Side-chain swaps in a minibinder against a YbbR-like domain-containing protein

The target was a YbbR-like domain-containing protein from Hydrogenothermaceae.

Target sequence: MEKIRKPLLNNWYLKIFALFVAFLLWLNLNYFERAKFELVIPVEVINLPENYKVERIYPNKVNVSVEGNIKNLSRLKLSKIKAFCDASNVKIGENELPVIVQSKEKSLTIKKVEPSYIKVYIKH

Starting binder sequence: SNPDEKADALVSATLSKVIPRALKKFRADPNAKQILIKLEYDADTGKLELDVYLVTDDGLVPVEHVVA

Here is the predicted structure of the unmutated complex.
Amino acid sequence: MEKIRKPLLNNWYLKIFALFVAFLLWLNLNYFERAKFELVIPVEVINLPENYKVERIYPNKVNVSVEGNIKNLSRLKLSKIKAFCDASNVKIGENELPVIVQSKEKSLTIKKVEPSYIKVYIKH
Amino acid sequence: SNPDEKADALVSATLSKVIPRALKKFRADPNAKQILIKLEYDADTGKLELDVYLVTDDGLVPVEHVVA
């Protein structure tokens, strides 16, 4: 007559379950160590037509919010995050242009750019 | 020297010193929900300004301020 081993298997599965729960808790603690960076970076004007000059950029810096694991943020390379606006279709006087942020840091997520539009004043 | 490499090195060195201190304060504060790091590098002066806050339900709690 076969012995039923369900109680022994349940005890063994309870030990495995406890290890799994401990691992999930460990993962959850590491998730809470995420950080938000707010970077203040200058806006670059690109594709400016040859006869035009930038008189003023307002604002000339933008706040870029990035998010990631705090350990990855300690290795942040500021040079890999750029903010610019495309001046290819500007006219003399005031132009309102969207700010484009590009990041070569794949471990970080761009969350927000503030302001998302800036004023570029163009003259001859 | 490469200005981008100098900026990246200064940012990395400063963050490596500040982040462990900020994490210690974050883990010690039961009200802290997140760490916020504000960073500005001025290429003309070569200065880095870094502010670290703990995000709580009551607002931002400053925990570090570094000018390097």

All structures and binding effects described here were computed, and none was measured.

The first design made the binder swaps D8->S/L15->Y/Q34->R/E40->L. In the binder's helix, D8 had rested against target K77 and hydrogen-bonded to target L78 and S79, while L15 touched target F37 and S74. In its first strand, Q34 had hydrogen-bonded to target E67, and E40 had touched target V40 and formed a salt bridge with target K61. The design ranked far worse than the start, which remained the running best. It could not be placed confidently on the target. Serine may have been too short to replace aspartate's bonds.

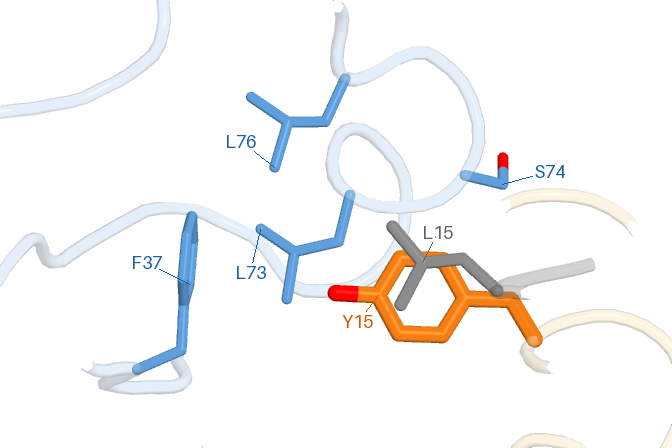
Binder L15->Y near target F37, L73, S74 and L76, with the old side chain gray, the new one orange and target residues blue. Only one of the repeated predictions is pictured each time, with dashes for its possible hydrogen bonds; only those that persist from model to model count as bonds in the text.

L15->F/L23->P/R27->E altered the binder's helix, where L15 had met target F37 and S74, L23 had met target I70, and R27 had paired with target E33. The swaps were predicted to diminish binding sharply, and no reliable complex emerged. Proline may have distorted the helix, and glutamate would have faced a like charge.

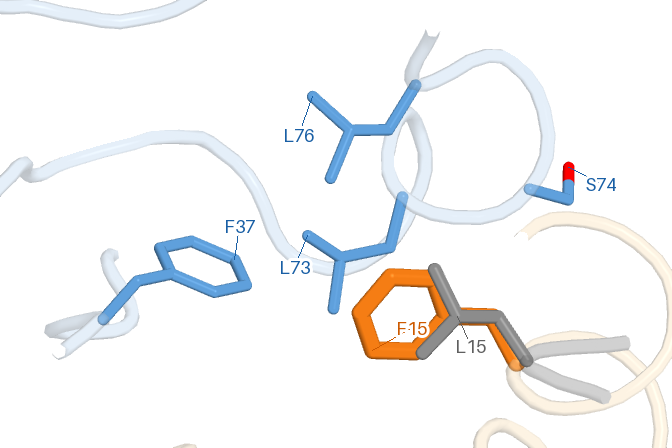
Binder L15->F with target F37, L73, S74 and L76.

D8->E/V11->I/I37->F/K38->Y changed both helix and strand. Binder D8 had engaged target K77 through S79, and V11 had touched target L78. Binder I37 had lain against target F37 while bonding through its backbone to target K36 and E38, and binder K38 had formed a salt bridge with target E38. The combination was predicted to be very harmful. Its placement was uncertain, so crowding by the larger side chains remained only a possibility.

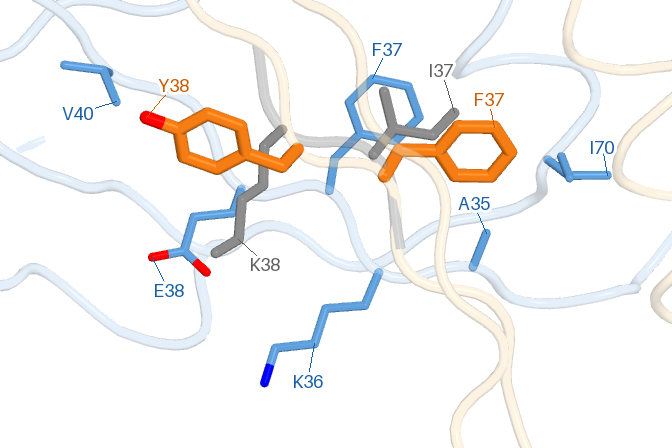
Binder I37->F/K38->Y beside target K36, F37, E38, V40 and I70.

R27->F/L36->A/E40->Q replaced the binder's salt-bridge partners for target E33 and K61, along with a leucine that had leaned on target K36. This design ranked worse. Binder F27 reached target W26, L27 and N30, A36 only grazed target K36, and Q40 stayed against target V40. Helix contacts also shifted, adding a hydrogen bond from binder S12 to the backbone of target S74. The gains apparently did not offset the lost charge pairs and leucine contact.

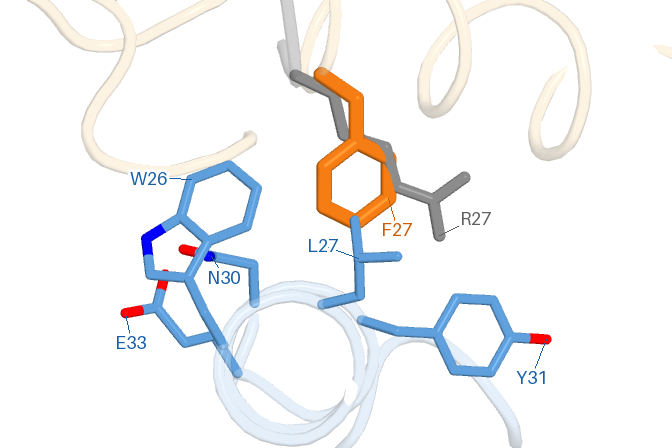
Binder R27->F with target W26, L27, N30 and E33.

In L39->I/V52->A/L60->E, only binder L39 had held steady contacts, touching target L39 and L78 and pairing with the backbone of target E38 and V40. The swaps were predicted to boost binding, and this design became the running best. Binder I39 kept the backbone bonds and lay against target F37 and L39. Isoleucine favors strands and may have suited this pairing, although the other swaps could also have contributed.

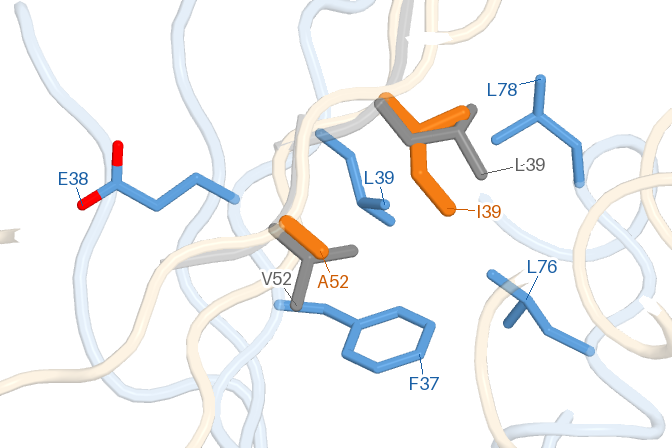
Binder L39->I/V52->A with target F37, E38, L39 and L78.

D8->L/I19->V/K33->L/K38->S was built on that design. Binder D8 had bonded to target L78 and S79, I19 had touched target I70 and S74, and K38 had touched target E38, while binder K33 had no steady partner. The result ranked far worse and gave no dependable binding geometry. Leucine's side chain cannot form hydrogen bonds, which plausibly mattered at position 8.

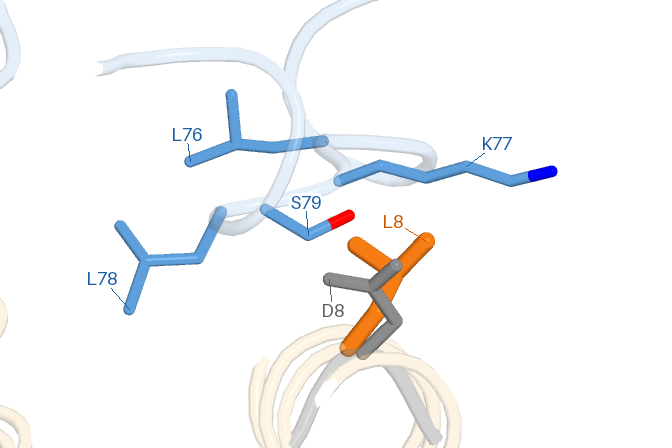
Binder D8->L, laid onto the earlier design's pose, with target L76, K77, L78 and S79.

A32->V/E40->Q/Y41->D involved a binder loop residue without steady contacts, the partner of target K61, and a tyrosine that had rested on target L78. Binding was predicted to diminish greatly. Binder V32 stayed off the target, Q40 touched target V40 without the salt bridge, and D41 made a backbone hydrogen bond to target K61. Losing both the charge pair and the aromatic contact was a likely cause.

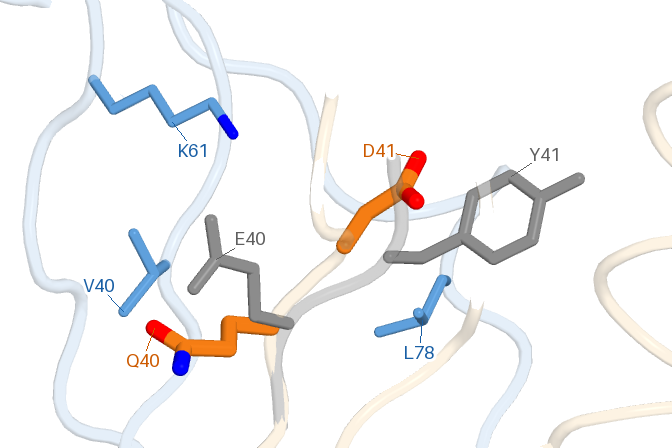
Binder E40->Q/Y41->D near target V40, K61 and L78.

With L15->W/I19->D/A32->W, the same loop position changed alongside binder L15 and I19, which together had covered target F37, I70 and S74. The design ranked far below the running best, and its position on the target was unresolved. Tryptophan may have been too large for position 15, and aspartate would have brought a charge beside nonpolar target I70.

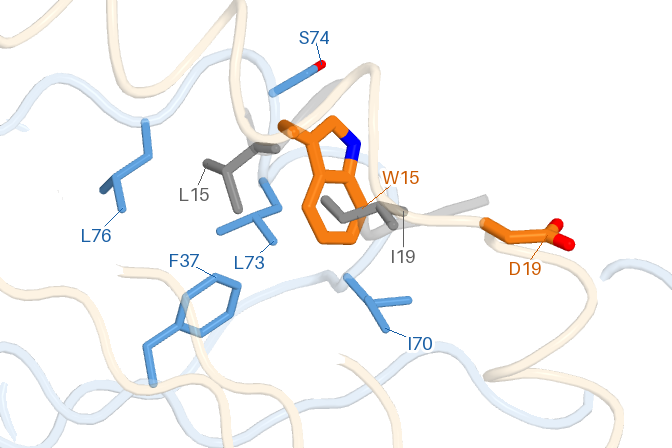
Binder L15->W/I19->D with target F37, I70, L73 and S74.

Before the swaps D4->V/F26->M/I37->E, binder D4 had touched target S79, binder F26 had lacked a steady contact, and binder I37 had lain against target F37. The set was predicted to be strongly harmful. Binder V4 and M26 only brushed target S79 and E33, respectively, while E37 kept both the backbone pairing and the contact with target F37. The penalty may therefore have come from placing a carboxylate in hydrophobic surroundings.

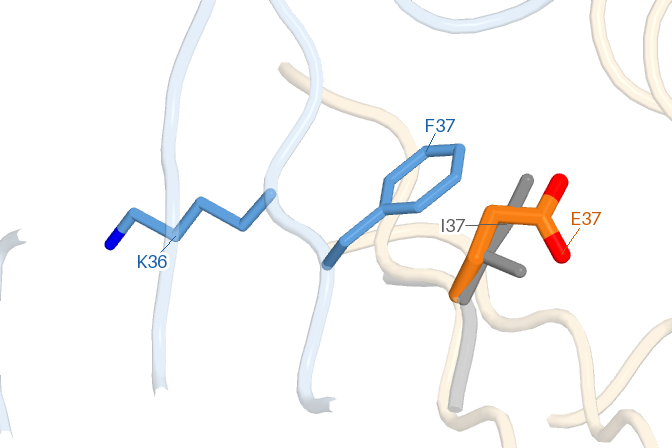
Binder I37->E beside target K36 and F37.

D8->E/L15->V/I19->M changed the binder aspartate that had bonded to target L78 and S79 and the helix residues facing target F37, I70 and S74. It ranked far worse, with no trustworthy arrangement of the chains. Both designs with glutamate at position 8 fared poorly, suggesting that negative charge alone was insufficient, though neither isolated that swap.

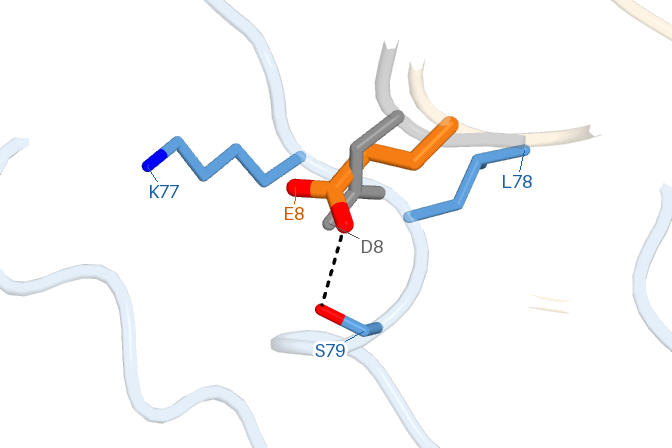
Binder D8->E with target K77, L78 and S79.

In D8->M/L23->I/K33->P/L36->E, binder D8 had engaged target K77 through S79, L23 had met target I70, and L36 had spanned target K36 and E38. Binder K33 had no regular contact. These swaps were predicted to diminish binding severely, and the complex could not be modelled with confidence. Possible causes included lost hydrogen bonds at position 8, proline in a strand, and repulsion between binder E36 and target E38.

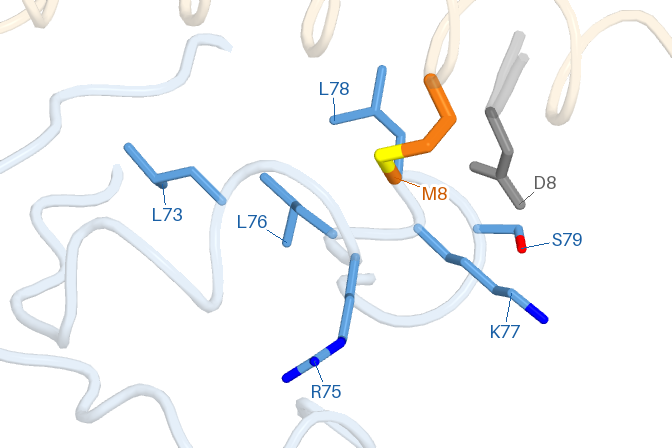
Binder D8->M near target L76, K77, L78 and S79.

K25->A/F26->Y/A43->E changed binder residues that had made no steady contact with the target. The design ranked better and was carried forward as the running best. Binder Y26 lightly touched target E33, while binder A25 and E43 stayed out of the interface. The contacts did not explain the gain, although alanine may have steadied the helix.

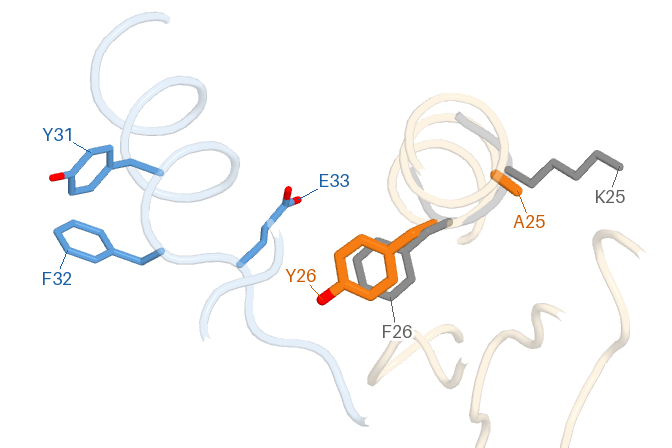
Binder K25->A/F26->Y with target Y31, F32 and E33.

D8->S/Q34->D/I39->F followed. Binder D8 had bonded to target L78 and S79, Q34 had skimmed target R34, A35, K36 and E67, and I39 had sat against target F37 and L39. The swaps were predicted to be highly harmful, leaving no credible pose. Besides the loss of aspartate at position 8, binder D34 may have repelled target E67, and phenylalanine may have overfilled its site.

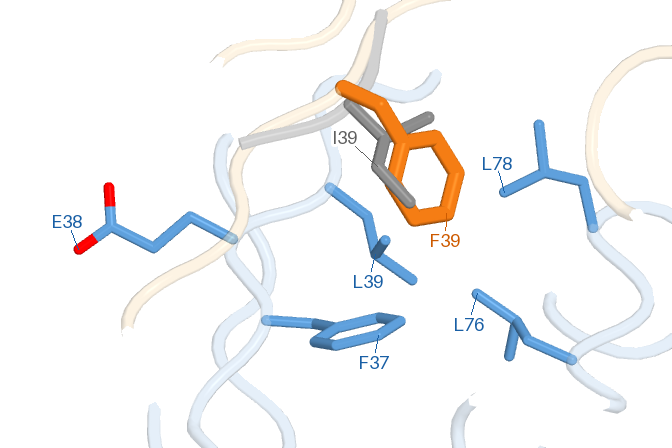
Binder I39->F, laid onto the earlier design's pose, with target F37, L39, L76 and L78.

Q34->M/L36->Q/Y41->M lay wholly in the binder's first strand. L36 had rested on target K36 and E38, whereas Q34 had only skimmed target R34 through K36 and E67, and Y41 by then just grazed target V40 and L78. This design ranked worse. Binder M34 settled against target A35 and K36, Q36 hydrogen-bonded to target E38, M41 brushed target K61, and K38 gained contact with target V40. These additions perhaps counted for less than the leucine and tyrosine removed.

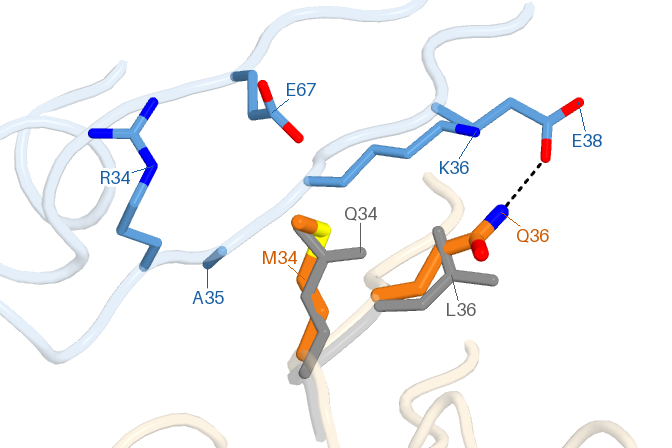
Binder Q34->M/L36->Q beside target A35, K36, E38 and E67.

Y26->F/Q34->E/A52->V restored two starting residues and introduced an acid. Binder Y26 had been in light contact with target E33, as had Q34 with target R34 through K36 and E67, while binder A52 had no steady partner. The combination was predicted to diminish binding. Neither restored residue held a target contact, and binder E34 sat close to target E67. Repulsion was a reasonable explanation, but it could not be separated from the reversions.

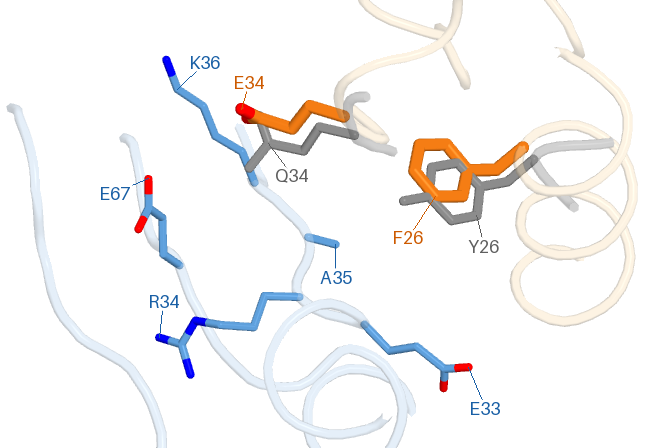
Binder Y26->F/Q34->E with target E33, R34, K36 and E67.

In D4->E/L15->G/I19->T/L50->M, binder D4 had touched target S79, L15 had touched target F37 and S74, and I19 had touched target I70 and S74. Binder L50, in the second strand, had no steady contact. The swaps were predicted to be helpful and gave a new running best. Binder E4 added a salt bridge to target K82, G15 only grazed target L73 and S74, T19 retained target I70, and M50 reached target L73. Elsewhere, binder V11 gained target L76, I37 gained target I70, and S12 bonded to the backbone of target S74, although I39 lost target F37. Removing the side chain at position 15 may have let the helix settle closer, but no swap was tested alone.

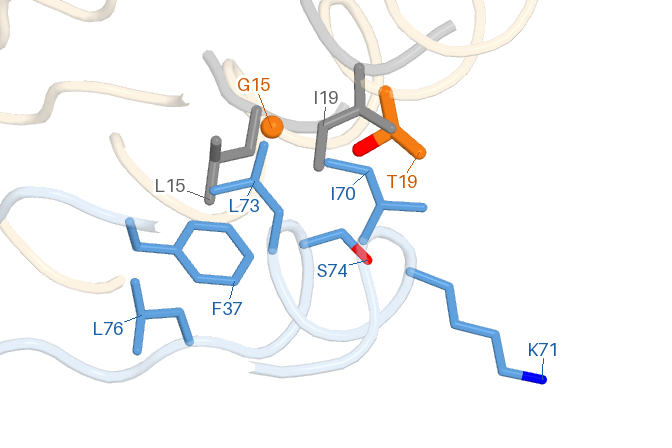
Binder L15->G/I19->T near target F37, I70, L73 and S74.

D8->A/V11->T/K38->M was applied to that design, in which binder D8 had bonded to target L78 and S79, V11 had met target L76 and L78, and K38 had met target E38. It ranked far worse and could not be positioned reliably. Alanine would have removed the side-chain hydrogen bonds, and polar threonine probably suited the target leucines less well.

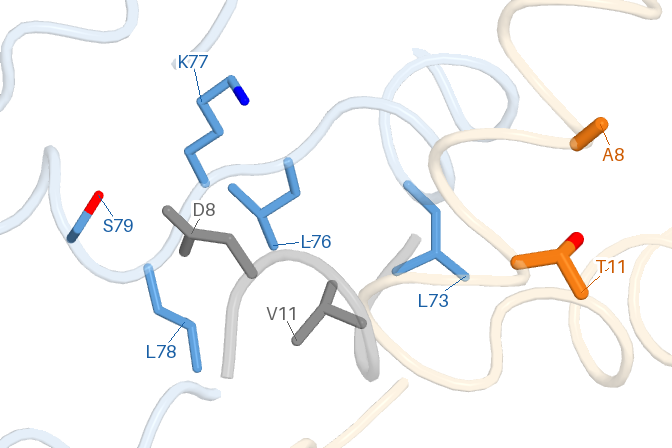
Binder D8->A/V11->T, laid onto the earlier design's pose, with target L76, K77, L78 and S79.

The best design overall carried D4->E/L15->G/I19->T/K25->A/F26->Y/L39->I/A43->E/L50->M/V52->A and ranked far better than the start. Its interface was predicted with confidence and included a hydrogen bond from binder Y26 to the backbone of target F32.

Final binder sequence: SNPEEKADALVSATGSKVTPRALKAYRADPNAKQILIKIEYDEDTGKLEMDAYLVTDDGEVPVEHVVA

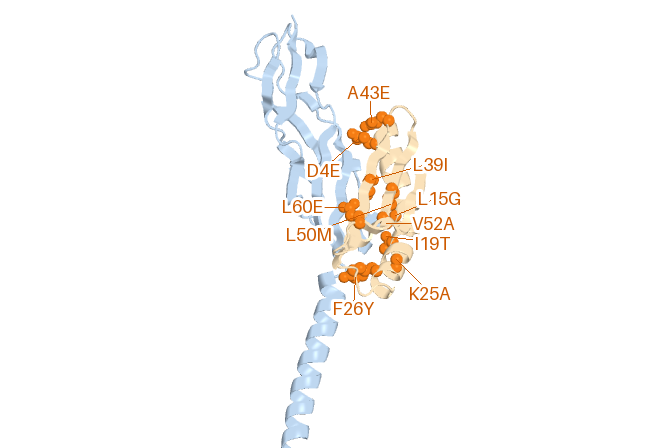
The whole final complex, with the target pale blue, the binder pale orange and side chains that differ from the start as orange spheres.

The predictions favored a binder strand whose positions 35, 37 and 39 paired with the backbone of target K36, E38 and V40, with isoleucines covering target F37, L39, I70 and L73. Binder L36 and M50 extended that nonpolar surface. On the helix, they favored D8 bonded to target L78 and S79, V11 against target L76 and L78, and T19 and L23 against target I70, together with glycine at 15 and tyrosine at 26. Around this core, binder E4, R27 and E40 complemented the charges of target K82, E33 and K61, respectively.

The predictions disfavored every design that replaced binder D8 or gave up the salt bridge of R27 or E40. They also disfavored designs with aromatic residues at binder positions 15, 37 or 39, acids at 19, 34, 36, 37 or 41, or proline in the helix or first strand. Because swaps always came in groups, each single-position preference remained an inference.